Redesigning a nanobody against a cyanobacterial PIN domain protein

The target was a PIN domain-containing protein from Cyanophyceae, and the sequence used may be just one domain of it. Its binding site was a mostly helical surface, where a leucine-rich patch lay among charged and polar side chains.

Target sequence: MRVLVDTNIILDALLLREPFFIDAKALLNAIESKQLQGYVTATTLTDIFYIARKSKGIALAKQDIAELLVLM

Starting nanobody (VHH): QVQLVETGGGLVQAGGSLRLSCAASGRTISNLNIAWFRQAPGTEREFVALINRRGRTEYADSVKGRFVISRDNDKNMAYLQMNSLKSEDTAIYYCGADDWYFTGLLTGERVFDYWGQGTQVTVSS

Modelled complex:
Amino acid sequence: MRVLVDTNIILDALLLREPFFIDAKALLNAIESKQLQGYVTATTLTDIFYIARKSKGIALAKQDIAELLVLM
Amino acid sequence: QVQLVETGGGLVQAGGSLRLSCAASGRTISNLNIAWFRQAPGTEREFVALINRRGRTEYADSVKGRFVISRDNDKNMAYLQMNSLKSEDTAIYYCGADDWYFTGLLTGERVFDYWGQGTQVTVSS
Repeated sequence: MRVLVDTNIILDALLLREPFFIDAKALLNAIESKQLQGYVTATTLTDIFYIARKSKGIALAKQDIAELLVLM
Repeated sequence: QVQLVETGGGLVQAGGSLRLSCAASGRTISNLNIAWFRQAPGTEREFVALINRRGRTEYADSVKGRFVISRDNDKNMAYLQMNSLKSEDTAIYYCGADDWYFTGLLTGERVFDYWGQGTQVTVSS
């Protein structure tokens, strides 16, 4: 099953944002376990990087993007 | 799905050392992030140390340079070497684990799905 993953879902997971963090984590774990096939747009990646960089710094944001690209 | 059991706690004099062990069963720890948290009476659990599934470590500022976290995936074990112990290190120490894919900001208690029962560490002056 293929799922286009929205920017906010990924940010909820990466930034521990309530109230949806647990559900966002579960979705991304299902993608890692191949229960789902996840997709993101290039715009989504850019938005995630910008917001994550402001929240937790460039090093951790770059790590998140690198890991996301391997996941998707 | 994974059970965690902490051992190695006890009474030690200030300046001393202890090594805590976290034994896992039910699944391998090779793709798990492992952390130690501690809780003193009347406080919330506090992050101590993390070794993520990719081998990177993080430490709370209060323990940097004194504590070393490690893992042995072949033995299904994680360890916390605690050196230069202080009275403020007195707490119940908990081993936590999760299979979260992303390895940034894994210091929050709520990201860990699996917990041991804890082991008491008491540092006397």

Residues are numbered sequentially along each chain, not by an antibody scheme. All structures and binding effects here are model predictions, so experiments might show something different.

The starting binder made most of its contacts through CDR3. Its aromatic run of W100, Y101 and F102 covered target residues including A13, L14, L28, L68 and L71. Salt bridges joined the binder's R110 and D113 to target E18 and K25, and its CDR2 residues R53 and R54 to target E32 and E67. Each mutant was compared with the baseline, meaning the best design up to that point.

Mutant 1. When the binder took on R53I/Y101W/V111A, its predicted engagement with the target was badly impaired. Binder R53 had paired with target E32, Y101 had hydrogen-bonded to the backbone of target E67 and L71, and V111 had rested on target L16 and F21. The mutant could not be placed reliably, so its contacts were unknown. A lost charge, a bulkier ring and a smaller hydrophobic side chain were all plausible costs.

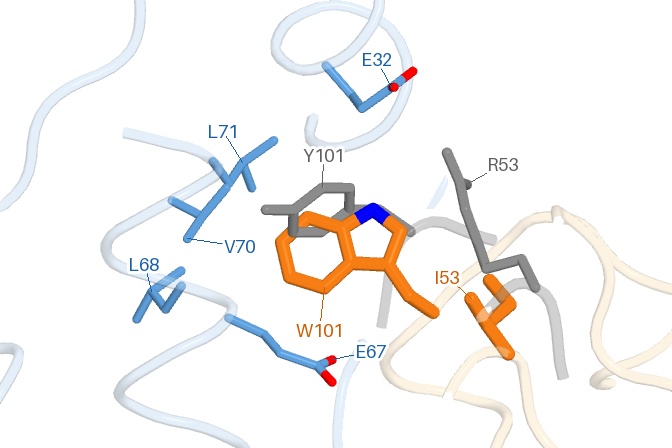
Y101W and R53I near target E32, E67 and L71, with old side chains in gray, new ones in orange and target residues in blue. Each close-up shows one of several predicted models, with close polar atoms joined by dashes; the discussion ignores those that don't recur across predictions.

Mutant 2. After R54D/D98Q/T103H, the computed affinity was far lower. Binder R54 had formed a salt bridge with target E67, T103 had hydrogen-bonded to target Q63 and E67, and D98 had grazed target K25. No trustworthy bound structure emerged, but putting an acid where an arginine had faced a glutamate may have turned attraction into repulsion.

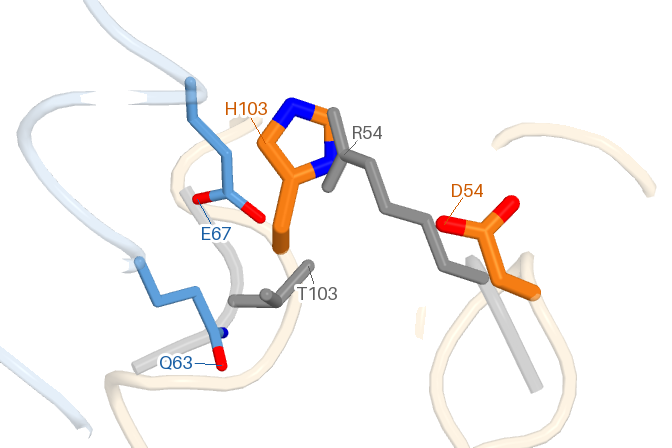
T103H and R54D laid onto the earlier design's pose, beside target Q63 and E67.

Mutant 3. Grafting W100F/Y101F onto the baseline improved its modelled grip. Binder F100 touched target A13, K25 and L28, just as the larger tryptophan had. F101, lacking tyrosine's hydroxyl, gave up the hydrogen bonds to the target backbone but stayed against target E32, E67 and L71 and added V70. Plain hydrophobic rings apparently suited this surface, though neither edit was tested alone. Both entered the baseline.

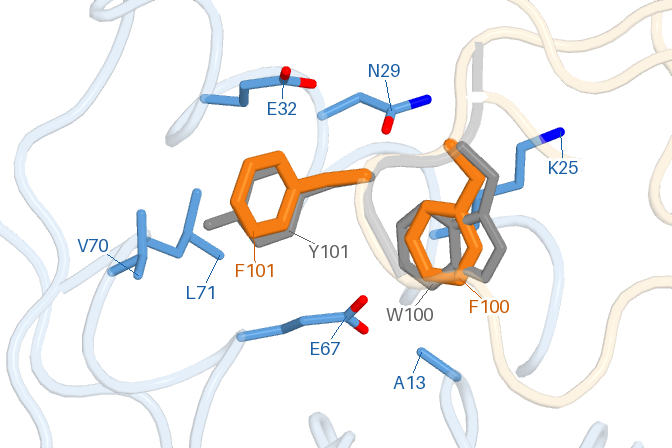
Y101F and W100F among target A13, K25, E32, V70 and L71.

Mutant 4. With F101H/F102L, the binder's engagement was expected to be much weaker. Its F101 had covered target V70 and L71, while F102 had nestled among target L14, L28, L68 and L71. The new binding arrangement was uncertain, but a polar histidine and a smaller leucine may have covered this greasy patch less well.

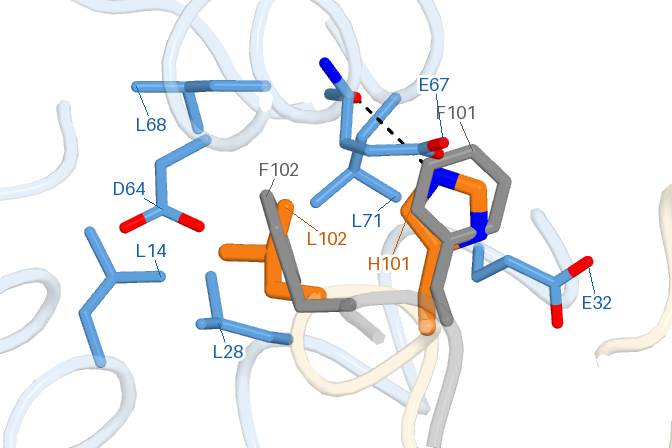
F102L and F101H with target L14, L28, E67, L68 and L71.

Mutant 5. Following D99F/G104S, predicted affinity fell sharply. In CDR3, D99 had hydrogen-bonded to target N29, and G104 had only brushed target K56, L60 and Q63. Phenylalanine's side chain cannot make that hydrogen bond, and serine restricts a backbone more than glycine does. Without a dependable structure, either explanation remained possible.

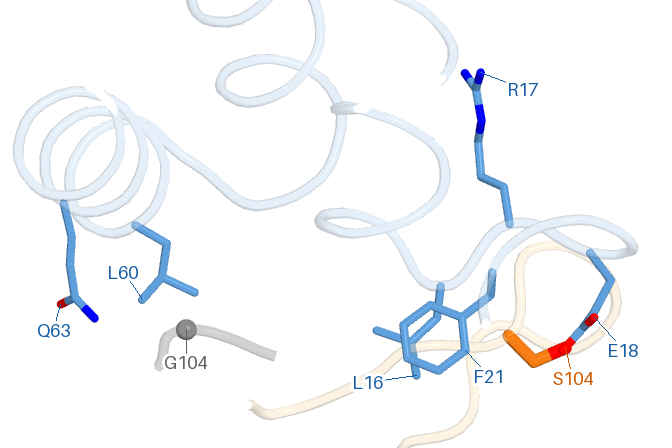
G104S superimposed on the earlier design's pose, with target L16, F21, L60 and Q63.

Mutant 6. Adding D99F/F102L to the baseline greatly loosened its computed grip. The edits removed both the aspartate that bonded to target N29 and the ring that lay among the target's leucines. No convincing complex was obtained. This mutant shared one edit with each of the previous two, so the blame could not be assigned.

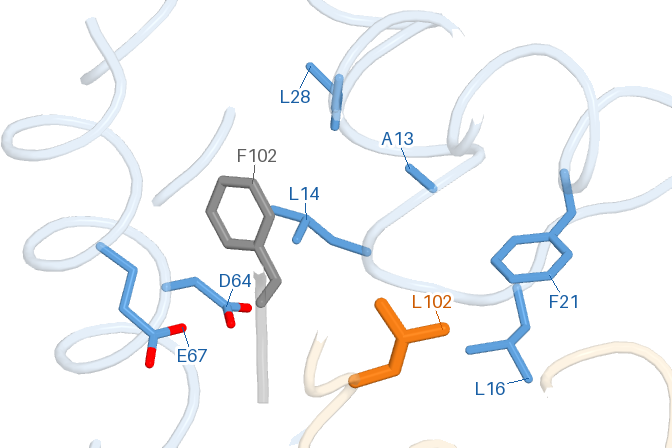
F102L laid onto the earlier design's pose, with target L14, L28, D64 and E67.

Mutant 7. Once the binder carried D99F/T103R, its modelled engagement was severely impaired. Its D99 and T103 had supplied hydrogen bonds, the first to target N29 and the second to target Q63 and E67. Replacing short polar side chains with large ones may have disturbed CDR3, although the mutant's position was too uncertain to tell.

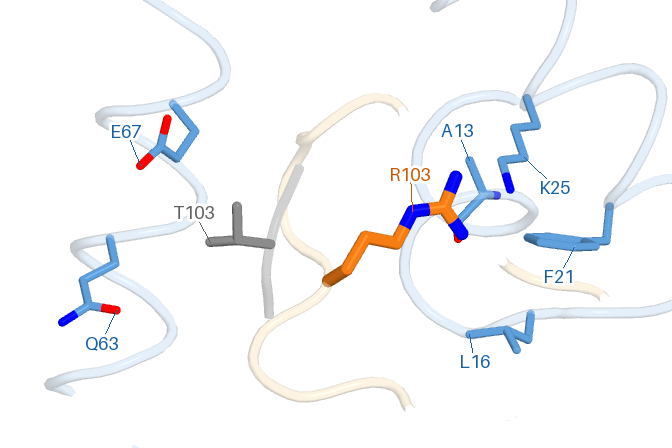
T103R with target residues including K25, Q63 and E67.

Mutant 8. After F102L/F112Y, the predicted affinity was lower. Binder L102 kept target L14, E67 and L68 and reached D64, but lost L28 and L71. Binder F101 traded target V70 for L28, and T103 lost its hydrogen bonds to target E67 while gaining a backbone bond to D64. Binder position 112 made no lasting contact with either side chain. The reduced leucine coverage and weaker hold on E67 could explain the decline.

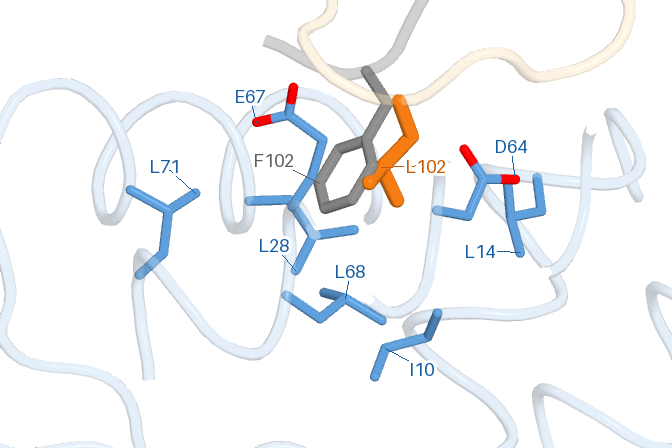
F102L among target L14, L28, D64, L68 and L71.

Mutant 9. Introducing R56H/D99S left the baseline's predicted grip far looser. R56, in CDR2, had made only glancing contact with target Q63, and D99 had bonded to target N29. The mutant found no reliable placement. Since serine is small, the result hinted that trouble at binder position 99 went beyond bulk, though R56H could also have contributed.

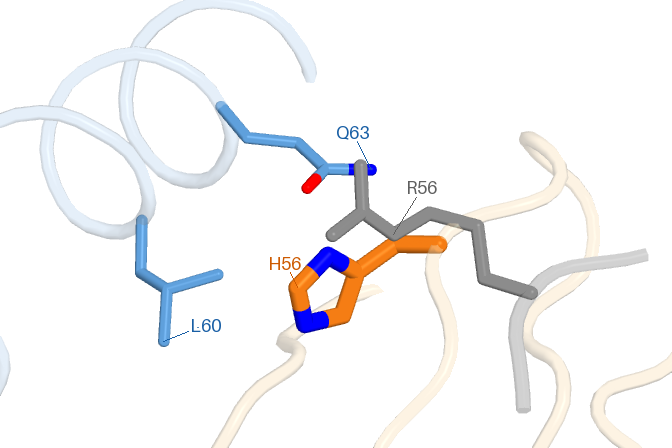
R56H near target L60 and Q63.

Mutant 10. When the binder took on G104S/E109P, its computed engagement was enhanced. Where glycine had hardly reached the target, S104 hydrogen-bonded to target K56 and D64. Binder T103 also settled against target E67, while R54 and V111 lost their packing against target E67 and L16, respectively. Binder position 109 had no stable contact before or after, but proline may have stiffened the loop. Both edits were carried forward, and D99F became the likelier culprit in mutant 5.

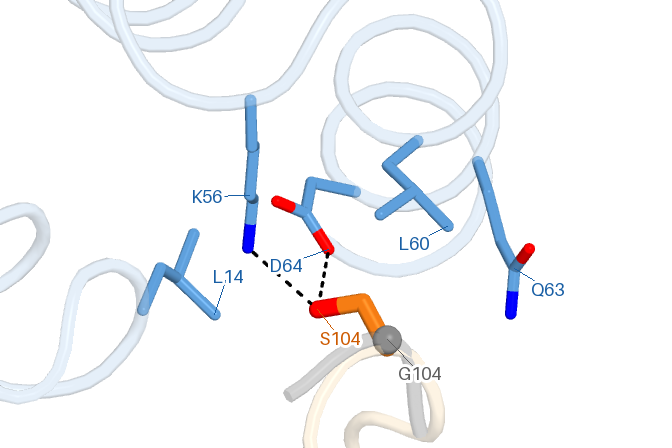
G104S beside target K56, L60, Q63 and D64.

Mutant 11. After D99F/T103R was tried on this new baseline, modelled affinity was again much lower. This time the contacts could be read. Binder F99 leaned on target E32 in place of the bond to N29. R103 kept a hydrogen bond to target Q63 and a backbone bond to E67, and formed a salt bridge with E67. Those contacts looked favorable, which pointed tentatively to the lost aspartate as the problem.

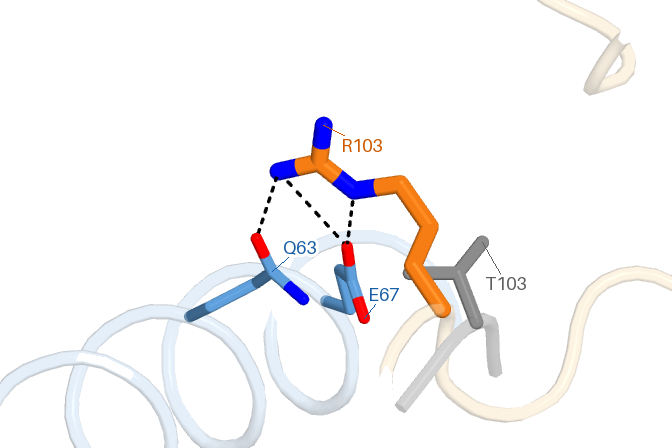
T103R beside target Q63 and E67.

Mutant 12. Grafting F102L/G108H/R110Q onto the baseline tightened its predicted grip. Binder H108 gained contact with target L16. However, L102 retained only target E67 and L68, and Q110 gave up arginine's salt bridge to target E18 and its close packing against L16, F21 and I22. Nearby, binder F101 gained target N29 while F100 lost target L28. With so much contact lost, the interface did not readily explain the gain. All three edits joined the baseline.

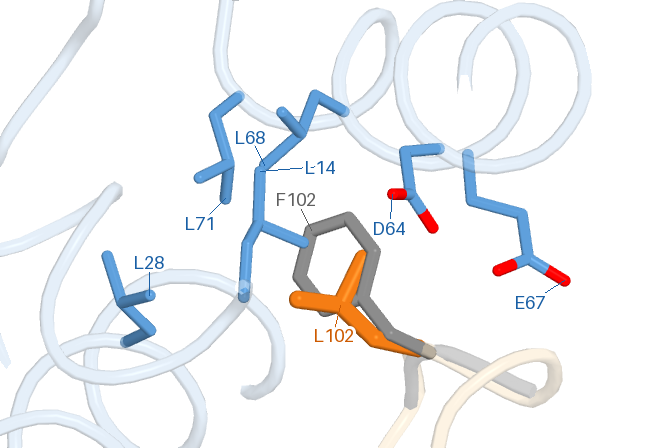
F102L with target L14, L28, E67, L68 and L71.

Mutant 13. With D99V/F100R, the binder was expected to engage far less well. Its D99 had bonded to target N29, and F100 had lain against target K25 and N29. No credible bound arrangement was found. Valine offers no side-chain hydrogen bond, and arginine may have brought an unwelcome positive charge close to the target's lysine.

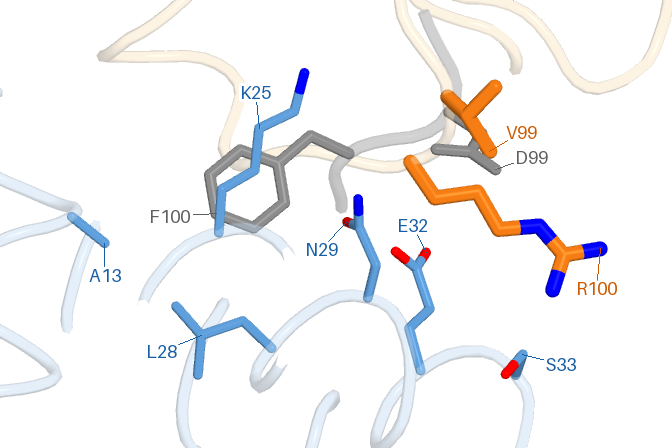
F100R and D99V near target K25, L28, N29 and E32.

Mutant 14. Following E58N/D99F, computed affinity dropped steeply. Position 58, in CDR2, had no persistent target contact in either form, and F99 lost the bond to target N29 without finding another partner. Binder F100 gained target F21 and L28, but F101 lost target N29 and V70, and L102 lost target E67. These shifts suggested that D99 also helped to position its neighbors.

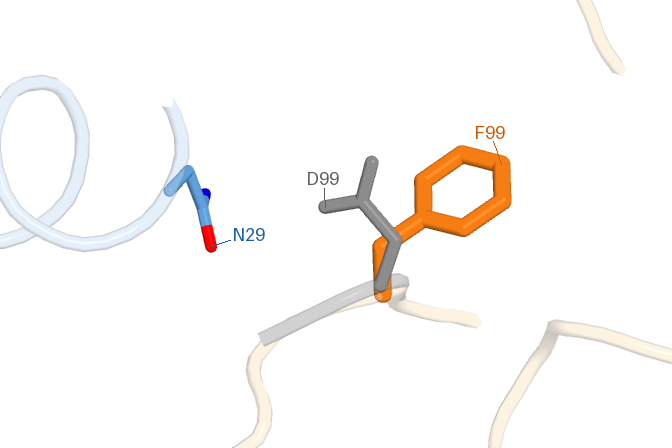
D99F with target N29.

Mutant 15. Adding E58N/D99F/T103R to the baseline loosened its modelled grip. Binder N58 still had no settled contact, F99 only skimmed target N29, and F101 again lost target N29 and V70. R103 kept threonine's partners, hydrogen-bonding to target Q63 and now forming a salt bridge with E67. The setback was smaller than in mutant 14, which differed only by lacking T103R, so arginine seemed to help in this setting, perhaps through that charge pair.

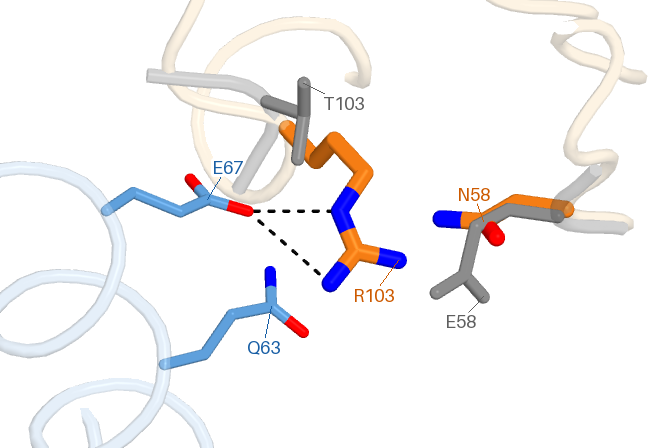
T103R and E58N with target Q63 and E67.

Mutant 16. When the binder took on F100H/S104N, its predicted engagement was greatly impaired. In the baseline, F100 rested on target K25 and N29, while S104 touched target Q63 and hydrogen-bonded to D64. The mutant's contacts could not be established. Histidine may have been too polar a replacement for the ring, or asparagine too large for serine's place.

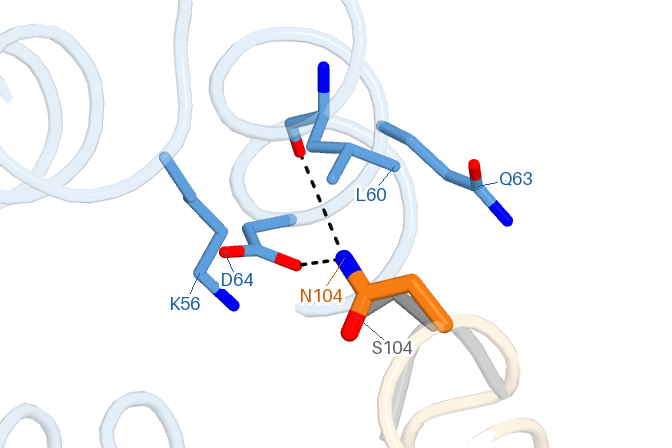
S104N near target K56, L60, Q63 and D64.

The best design overall was mutant 12, which carried W100F/Y101F/F102L/G104S/G108H/E109P/R110Q. It was predicted to bind far better than the starting nanobody, with moderate confidence in the modelled interface.

Final sequence: QVQLVETGGGLVQAGGSLRLSCAASGRTISNLNIAWFRQAPGTEREFVALINRRGRTEYADSVKGRFVISRDNDKNMAYLQMNSLKSEDTAIYYCGADDFFLTSLLTHPQVFDYWGQGTQVTVSS

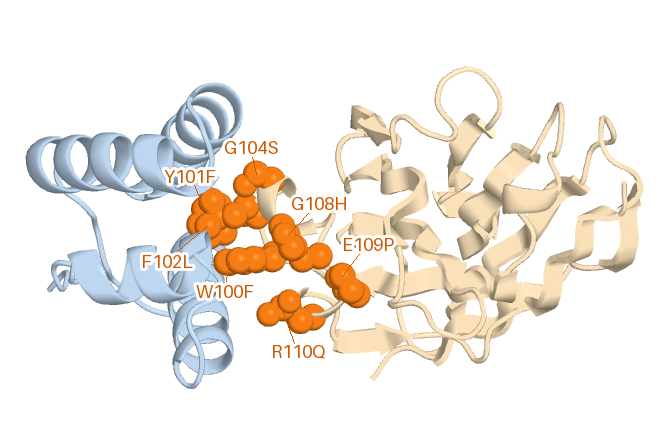
The whole final complex, with the target in pale blue, the binder in pale orange and side chains that differ from the start as orange spheres.

Against this target, the predictions favored a CDR3 with a hydrophobic center and polar flanks. Phenylalanine at binder position 100 lay against target K25 and N29, and another at 101 covered target L28, L68, V70 and L71. Leucine served at 102, although it featured in an improvement only alongside G108H/R110Q. Binder L105, H108 and V111 extended the packing across target L14, L16 and F21, with P109 possibly steadying the loop.

Around that center, the favored side chains were short hydrogen bonders: D99 for target N29, T103 for target Q63 and E67, and S104 for target D64. Complementary charges completed the interface, with binder R53 facing target E32 and binder D98 and D113 facing target K25. Every mutant that replaced D99 was predicted to bind worse, as were those that put histidine or arginine into the ring pair at 100 and 101 or removed the arginine at 53 or 54. Because the edits came in groups, these cautions remain inferences, but the predictions favored keeping the aspartate, the nonpolar rings and the positive charges near the target's E32 and E67.